The starting design is a 74-residue, three-helix minibinder that rests its first and third helices against the target, a DNA replication protein. Nothing here comes from a binding experiment: every structure and every effect is a prediction.

Target sequence: MANRRMFSKNITETDIFLDMPMSTQCLYFHLNMSADDDGFIGNAKTIKRMVGASDDDFKLLMAKEFIIPFESGVVVIKDWKIHNYIRSDRYNSTVYTKEKKQLKQNENGQYELGMTSGIPTVDTGKDRLGKDRLGKDRKDTMSGKPDGVSIPYQEIISYLNQKADRKYKHTTPKTKQLIKARWNEGFKLEDFKAAINNQVRDWLNDSKMDKYLRPETLFGTKFESYLNNGPNNGGGSGGSEYDNLF

Starting design: HLTDEQRKARLLKLMAVMVKAAKKMKAQGFEEAQEHIEELKMMMDGNLDYKQLMEAFEDWQEEYAEFMQAAAAQ

Predicted complex (target, then binder):
Amino acid sequence: MANRRMFSKNITETDIFLDMPMSTQCLYFHLNMSADDDGFIGNAKTIKRMVGASDDDFKLLMAKEFIIPFESGVVVIKDWKIHNYIRSDRYNSTVYTKEKKQLKQNENGQYELGMTSGIPTVDTGKDRLGKDRLGKDRKDTMSGKPDGVSIPYQEIISYLNQKADRKYKHTTPKTKQLIKARWNEGFKLEDFKAAINNQVRDWLNDSKMDKYLRPETLFGTKFESYLNNGPNNGGGSGGSEYDNLF
Amino acid sequence: HLTDEQRKARLLKLMAVMVKAAKKMKAQGFEEAQEHIEELKMMMDGNLDYKQLMEAFEDWQEEYAEFMQAAAAQ
């Protein structure tokens, strides 16, 4: 139970909150769930897409001042400190220190930009409330498939476990994210197996390197380098990073 | 202002939109979303009164938030 998120009725049962479309309320909950321990979100637009929310939902949260946007693309939950109390022994301060320095906490416990700055000049999509009804599935083109949208998480991780004698779980969200990222870059099951084979060959019997036979390493930013590290790939197109590894 | 019956109706609508959101996450490969979807649907179908439904939803939110934090930390 590492990072519990809570929601105060003093915010979520107000007319201002309840009058928003359900899709907007849904986005707010997801943004809160995804925020760091100071309420900052560095990937708010990604979260909006992940959950199928619209740009209008996002703009409405800004216009109603439930979130405060920064020019960097970071956002913060205005009422974060009202919703959440994180004990000092579990607290991890935000990496968004540049944005945090622009904030003050007012007497109501809300974040606000410095005393005189910065109400964003929103277009304020005022009036859009009549068109922002909870639509049906306009973007929801449907899924219906139980799972298996063809990303073979279990097979990839089972292969790693078998080759490296490990017991990683294919259900770990970080592991799934890494595999999905490489899949979306165009890599397929055989590429994952090849990267695993290459690094098992080089690292399994190396007492210093065998600890790096793990999803975070293999499927991270160096995945393509591991993929190109074949047994006789000394000639390839000259993967200099590969040569440097050994 | 709102009666418990009115609050329940709004909560059920929110839960339905949460199901749609979690389904979109599952379609993107977040397979754990399926367990959360099934639990939410069971609560929606369970003939709970508002206080029972809200308590169940709050328990569900705690578990779902751990999933969301892990998913977003990519």
């Amino acid at each position: 139970m590492a990072n519990r998120r809570m929601f105060s009725k003093n915010i979520t049962e107000t007319d201002i909150f309840l009058d928003m479309p359900m899709s907007t309320q849904c986005l707010y909950f997801h943004l809160n769930m995804s925020a760091d321990d100071d309420g900052f979100i560095g990937n708010a637009k990604t979260i909006k897409r992940m959950v199928g929310a619209s740009d209008d939902d996002f703009k409405l949260l800004m216009a109603k001042e439930f979130i405060i946007p920064f020019e960097s693309g970071v956002v913060v939950i205005k009422d974060w400190k009202i919703h959440n109390y994180i004990r000092s022994d579990r607290y991890n301060s935000t990496v968004y220190t540049k944005e945090k320095k622009q904030l003050k906490q007012n007497e109501n416990g809300q974040y606000e930009l410095g005393m005189t700055s910065g109400i964003p000049t929103v277009d304020t999509g005022k009036d859009r409330l009549g068109k922002d009804r909870l639509g049906k599935d306009r973007k929801d083109t449907m899924s219906g498939k139980p799972d298996g949208v063809s990303i073979p998480y279990q097979e990839i991780i089972s292969y790693l476990n078998q080759k490296a004698d490990r017991k990683y779980k294919h259900t770990t969200p970080k592991t799934k994210q890494l595999i999905k990222a490489r899949w979306n870059e165009g890599f397929k099951l055989e590429d994952f197996k090849a990267a695993i084979n290459n690094q098992v060959r080089d690292w399994l019997n190396d007492s210093k390197m065998d600890k790096y036979l793990r999803p975070e390493t293999l499927f991270g930013t160096k995945f393509e380098s591991y993929l190109n590290n074949g047994p006789n790939n000394g000639g390839g197109s000259g993967g200099s990073e590969y040569d440097n590894l050994f | 202002h709102l009666t418990d019956e009115q609050r329940k109706a709004r909560l059920l609508k929110l839960m339905a939109v949460m199901v749609k959101a979690a389904k979109k996450m599952k379609a993107q490969g977040f397979e754990e979303a399926q367990e959360h979807i099934e639990e939410l649907k069971m609560m929606m179908d369970g003939n709970l009164d508002y206080k029972q439904l809200m308590e169940a939803f709050e328990d569900w939110q705690e578990e779902y938030a751990e999933f969301m934090q892990a998913a977003a930390a990519q």

Along binder helix 1, Leu14, Val17 and Met18 cover a largely nonpolar surface formed by target Met22, Cys26, Phe29 and His30, while binder Ala21 and Met25 lie toward target Met50 and Val51. From helix 3, Gln61, Tyr64, Ala65 and Met68 surround target Met33. Each variant is built from and compared with the best design so far, called the reference.

## Variant 1: Arg10Ile/Ala21Leu/Ala71Gln

Binder Arg10 lies against target Leu18 and hydrogen-bonds to its backbone, Ala21 contacts target Val51, and Ala71 grazes target Met50. With the reference as the baseline, Arg10Ile/Ala21Leu/Ala71Gln sharply lowers predicted affinity and is discarded. No reliable binding mode emerges. Isoleucine cannot supply the side-chain hydrogen bond, and leucine may crowd target Val51, but the three effects cannot be separated.

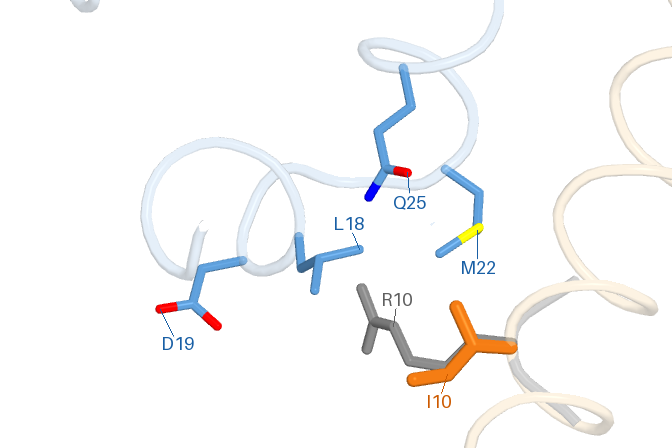
Arg10Ile is overlaid on the reference pose, with the old side chain in gray, the new one in orange, and target Leu18, Asp19, Met22 and Gln25 in blue. The close-ups each come from a single predicted structure, whose polar contacts are dashed; the text goes by what most predictions agree on, which may be fewer bonds.

## Variant 2: Ala65Lys

Ala65, on binder helix 3, sets its methyl group against target Met33. In terms of predicted binding, Ala65Lys is a large step backward, and alanine stays. The binder can no longer be placed with confidence. A long, charged side chain probably fits poorly in this close nonpolar contact, and nearby target Arg4 and Arg5 may repel it.

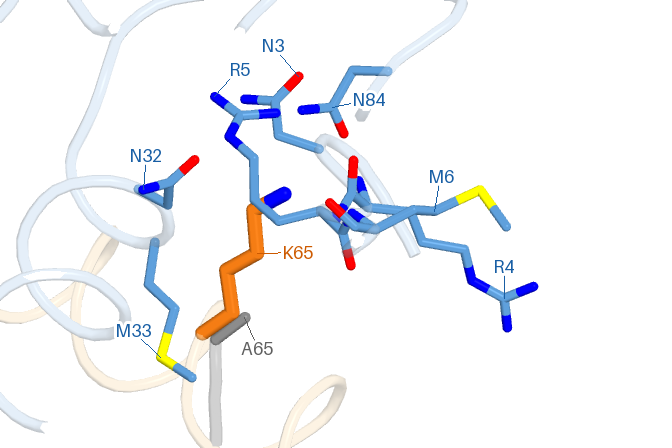
Ala65Lys is overlaid on the reference pose near target Arg4, Arg5, Met6 and Met33.

## Variant 3: Leu14Phe/Gln28Asp/Met68Ser

Binder Leu14 touches target Met22, Cys26 and Phe29, Gln28 hydrogen-bonds to the backbone of target Met50, and Met68 covers target His30 and Met33. Built from the reference, Leu14Phe/Gln28Asp/Met68Ser is predicted to be much the weaker binder and is dropped. Its position on the target is uncertain. Added bulk at position 14, loss of a hydrogen-bond donor at 28 and loss of nonpolar surface at 68 could each contribute.

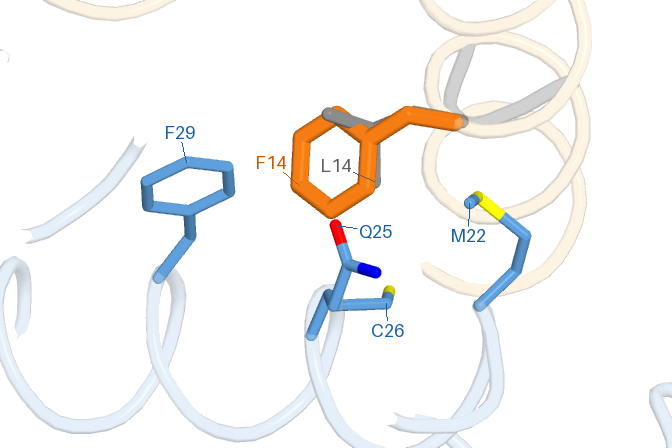
Leu14Phe is superimposed on the reference pose beside target Met22, Gln25, Cys26 and Phe29.

## Variant 4: Arg7Met/Tyr64Phe/Gln74His

Binder Arg7 brushes target Glu13, Tyr64 contacts target His30 and Met33 and hydrogen-bonds to the histidine, and terminal Gln74 has no lasting partner. In the prediction, Arg7Met/Tyr64Phe/Gln74His seems to hurt binding severely, so the reference stands. The variant yields no dependable complex. Removal of the tyrosine hydroxyl is a plausible cause, although the other two mutations cannot be excluded.

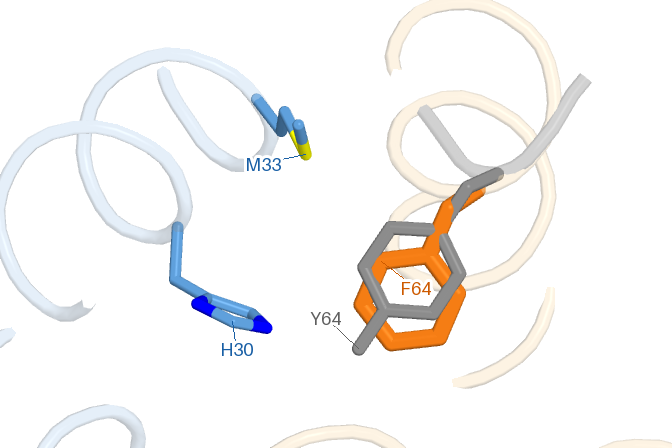
Tyr64Phe is overlaid on the reference pose beside target His30 and Met33.

## Variant 5: Arg10Asn

Here binder Arg10, which contacts target Leu18 and bonds to its backbone, is replaced alone. According to the structural model, Arg10Asn increases binding, and the variant becomes the reference. Asn10 only skims target Leu18 and Met22, but the binder shifts and its Arg7 settles against target Glu13. The shorter side chain may allow helix 1 to seat better, outweighing the lost hydrogen bond. Loss of that bond is therefore unlikely by itself to explain variant 1.

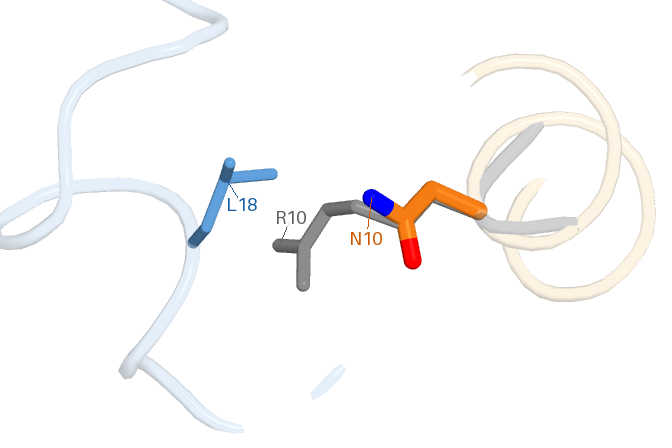
Arg10Asn is shown beside target Leu18, with the earlier binder overlaid on the new pose.

## Variant 6: Ala72Thr

Near the end of binder helix 3, the backbone of Ala72 hydrogen-bonds to target Asn43. Relative to the reference, Ala72Thr lowers predicted affinity and is not kept. Thr72 retains the bond and reaches target Met50, while a shift brings binder Leu2 to target Glu13 and binder Met18 to target Met33. These added contacts do not explain the decline; the modest helix propensity of threonine may contribute.

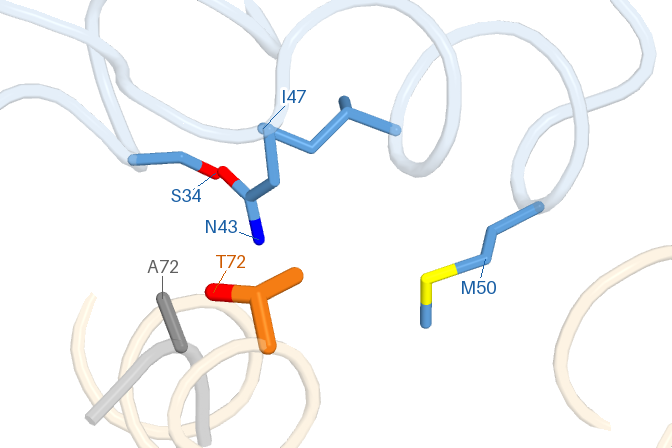
Ala72Thr is shown with target Ser34, Asn43, Ile47 and Met50.

## Variant 7: Gln69Ser

In the current reference, Gln69 on binder helix 3 hydrogen-bonds to the backbone of target Met33. For computed binding, Gln69Ser is a step backward, and glutamine is retained. Ser69 makes only glancing contact with that methionine, and the binder moves, pairing its Glu58 with target Arg4. Serine is probably too short to preserve the hydrogen bond, and the new salt bridge apparently does not compensate.

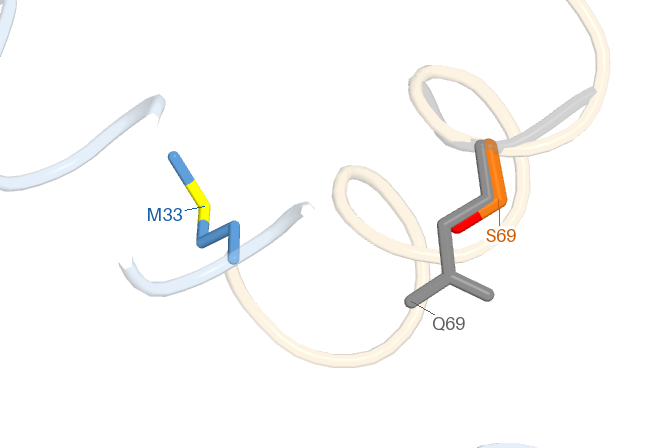
Gln69Ser is shown beside target Met33, with the earlier binder overlaid on the new pose.

## Variant 8: Leu14Ala

Leu14, on binder helix 1, now sits among target Met22, Gln25, Cys26 and Phe29. The Leu14Ala variant is expected to bind far more weakly than the reference and is set aside. No trustworthy placement is found. Trimming leucine to a methyl group probably leaves a gap in the hydrophobic interface, suggesting that this residue anchors helix 1.

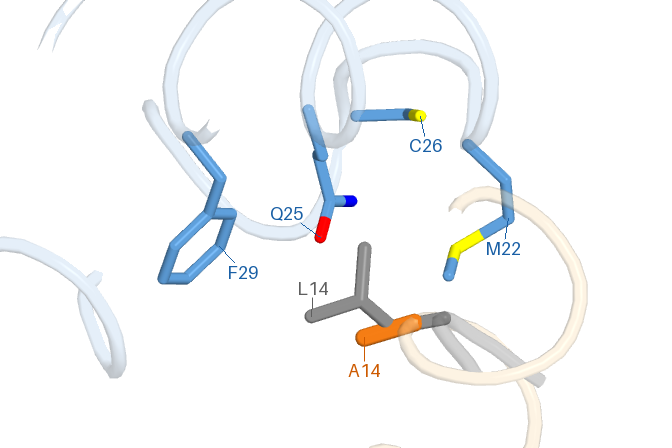
Leu14Ala is superimposed on the reference pose among target Met22, Gln25, Cys26 and Phe29.

## Variant 9: Val17Glu

One helical turn along, binder Val17 rests on target Met22 and Cys26. Val17Glu seems to help modelled binding and joins Asn10 in the reference. Glu17 keeps both contacts and adds target Ser23. As the binder shifts, its Leu2 meets target Glu13, its Met18 trades target His30 for Phe29, and its Arg7 approaches the like charge of target Lys9. The methylene groups of glutamate may preserve the packing while its carboxylate suits the more polar surroundings of the serine.

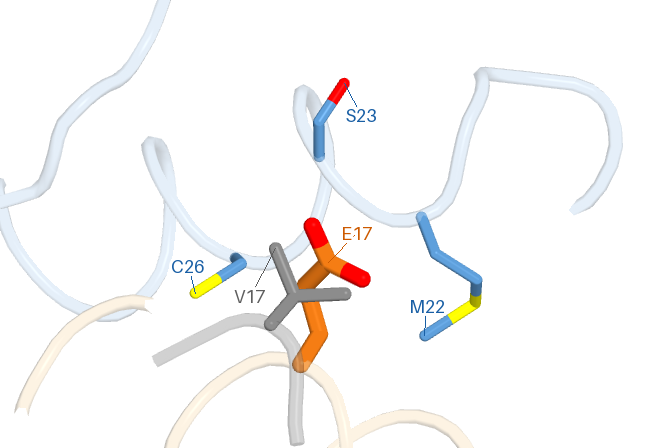
Val17Glu is shown with target Met22, Ser23 and Cys26.

## Variant 10: Tyr64Lys

Binder Tyr64 lays its ring against target His30 and Met33 and hydrogen-bonds to the former. According to the model, Tyr64Lys greatly decreases binding, so tyrosine stays. No well-defined complex is obtained. Flexible, charged lysine probably replaces neither the flat ring nor its precisely placed hydroxyl. Both substitutions tried here remove that hydroxyl, although neither isolates its role.

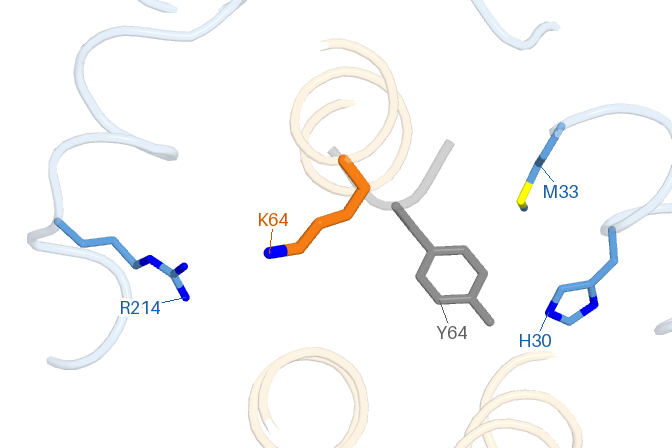
Tyr64Lys is overlaid on the reference pose near target His30, Met33 and Arg214.

## Variant 11: Ala56Leu

Ala56, on binder helix 3, has no consistent contact with the target. Ala56Leu keeps predicted affinity near the baseline, and the reference is unchanged. Leu56 reaches target Tyr212, binder Glu35 forms a salt bridge with target Lys174, and binder Asn47 and Leu48 engage target Lys208. The contacts do not explain why this wider interface brings no clear benefit.

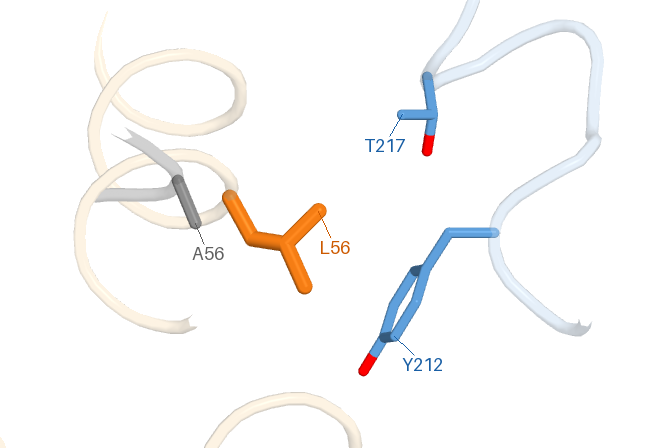
Ala56Leu is shown with target Tyr212 and Thr217.

## Variant 12: Asn47Asp

Binder Asn47 lies in the loop before helix 3 and has no stable target partner in the reference. In terms of predicted binding, Asn47Asp is neither a gain nor a loss, and it is not adopted. Asp47 just reaches target Lys208. The charges are complementary, but so slight an encounter between loops is probably screened by water.

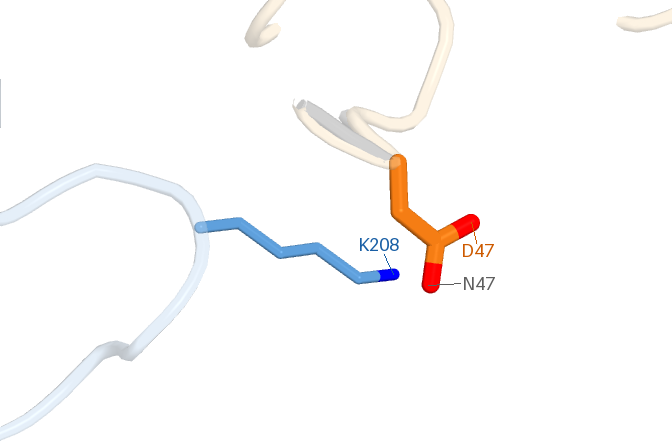
Asn47Asp is shown beside target Lys208, with the earlier binder overlaid on the new pose.

## Variant 13: Glu62Leu

Glu62, on binder helix 3, initially formed a salt bridge with target Arg4 but now only grazes target Ala2 and Asn3. The Glu62Leu variant is predicted to be about as strong a binder as the reference, which stays in place. Leu62 lies against target Arg4, and binder Met18 regains target His30. Tolerance of both acidic and nonpolar side chains suggests that this target loop is adaptable.

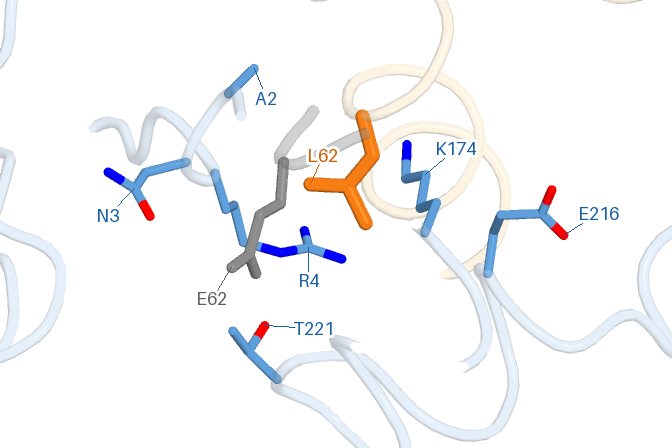
Glu62Leu is shown with target Ala2, Asn3, Arg4, Lys174, Glu216 and Thr221.

## Variant 14: Met18Ile/Ala56Leu/Asp59Val

Binder Met18, on helix 1, contacts target Phe29, whereas Ala56 and Asp59 on binder helix 3 have no steady partners. Met18Ile/Ala56Leu/Asp59Val seems to help computed binding, and all three mutations enter the reference. Ile18 touches target Phe29 and His30, Leu56 meets target Met209 and Tyr212, and Val59 leans on target Lys222. Binder Leu48 also reaches target Lys208, and binder Gln52 hydrogen-bonds to target Asp206 and Lys208, while binder Lys24 leaves target Gly52.

Better nonpolar packing across two target surfaces may account for the gain. Since Ala56Leu alone is neutral, at least one companion mutation is probably needed, but none can be credited individually.

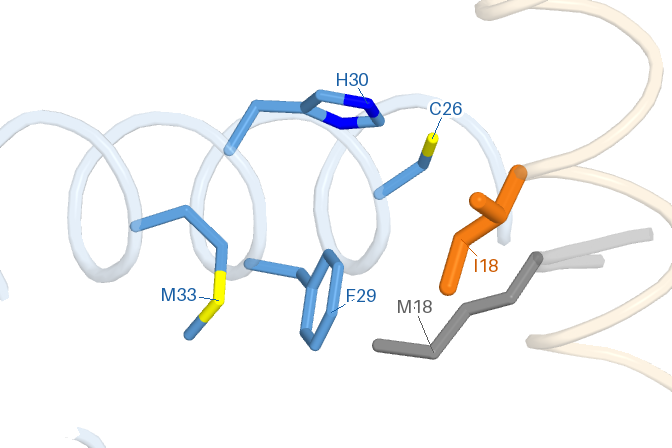
Met18Ile is shown with target Cys26, Phe29, His30 and Met33.

## Variant 15: Glu17Arg/Asn47Leu/Gln61Arg

Binder Glu17 contacts target Met22, Ser23 and Cys26, Asn47 brushes target Lys208, and Gln61 rests on target Phe29 and Met33. According to the structural model, Glu17Arg/Asn47Leu/Gln61Arg strongly decreases binding and is discarded. No convincing arrangement on the target remains. Two bulky, positive arginines may be hard to accommodate against this mostly nonpolar surface, although the loss cannot be assigned to any one mutation.

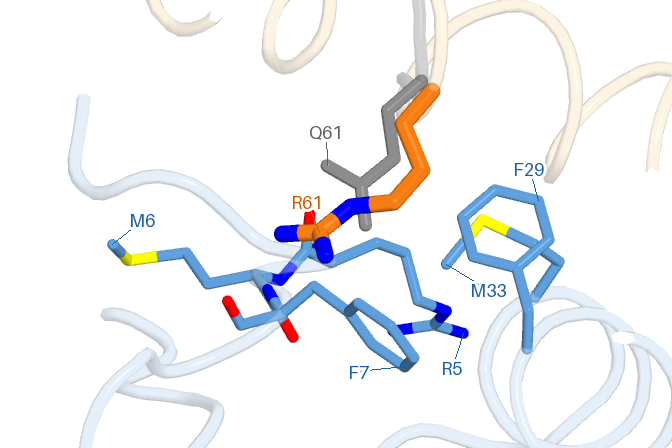
Gln61Arg is overlaid on the reference pose near target Arg5, Met6, Phe7, Phe29 and Met33.

## The resulting design and the target's preferences

The best design is variant 14, which carries Arg10Asn/Val17Glu/Met18Ile/Ala56Leu/Asp59Val. It is predicted to bind far better than the starting design, and its interface is modelled with confidence.

Final design: HLTDEQRKANLLKLMAEIVKAAKKMKAQGFEEAQEHIEELKMMMDGNLDYKQLMELFEVWQEEYAEFMQAAAAQ

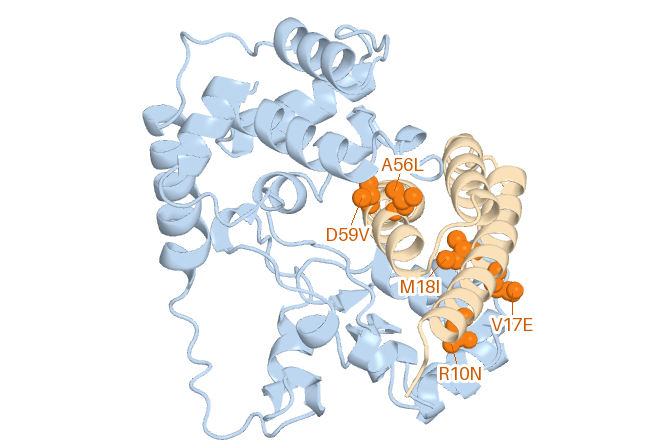
The final complex shows the target in pale blue and the binder in pale orange, with side chains that differ from the start as orange spheres.

The predictions favor a binder that closely covers target Met22, Cys26, Phe29, His30 and Met33. Single mutations point to a substantial aliphatic side chain at binder position 14, tyrosine at 64, a small residue at 65, and a donor at 69 long enough to reach the target backbone. They also favor asparagine over arginine at 10, glutamate over valine at 17, and alanine over threonine at 72.

Branched nonpolar residues at binder positions 18, 56 and 59 are favored as a set, which extends the modelled interface to target Met209, Tyr212 and Lys222. Binder positions 47 and 62 tolerate the single mutations tried. Above all, the predictions argue against trimming binder Leu14 or placing long, positive side chains against target Met33, and they show that added contacts need not mean stronger computed binding.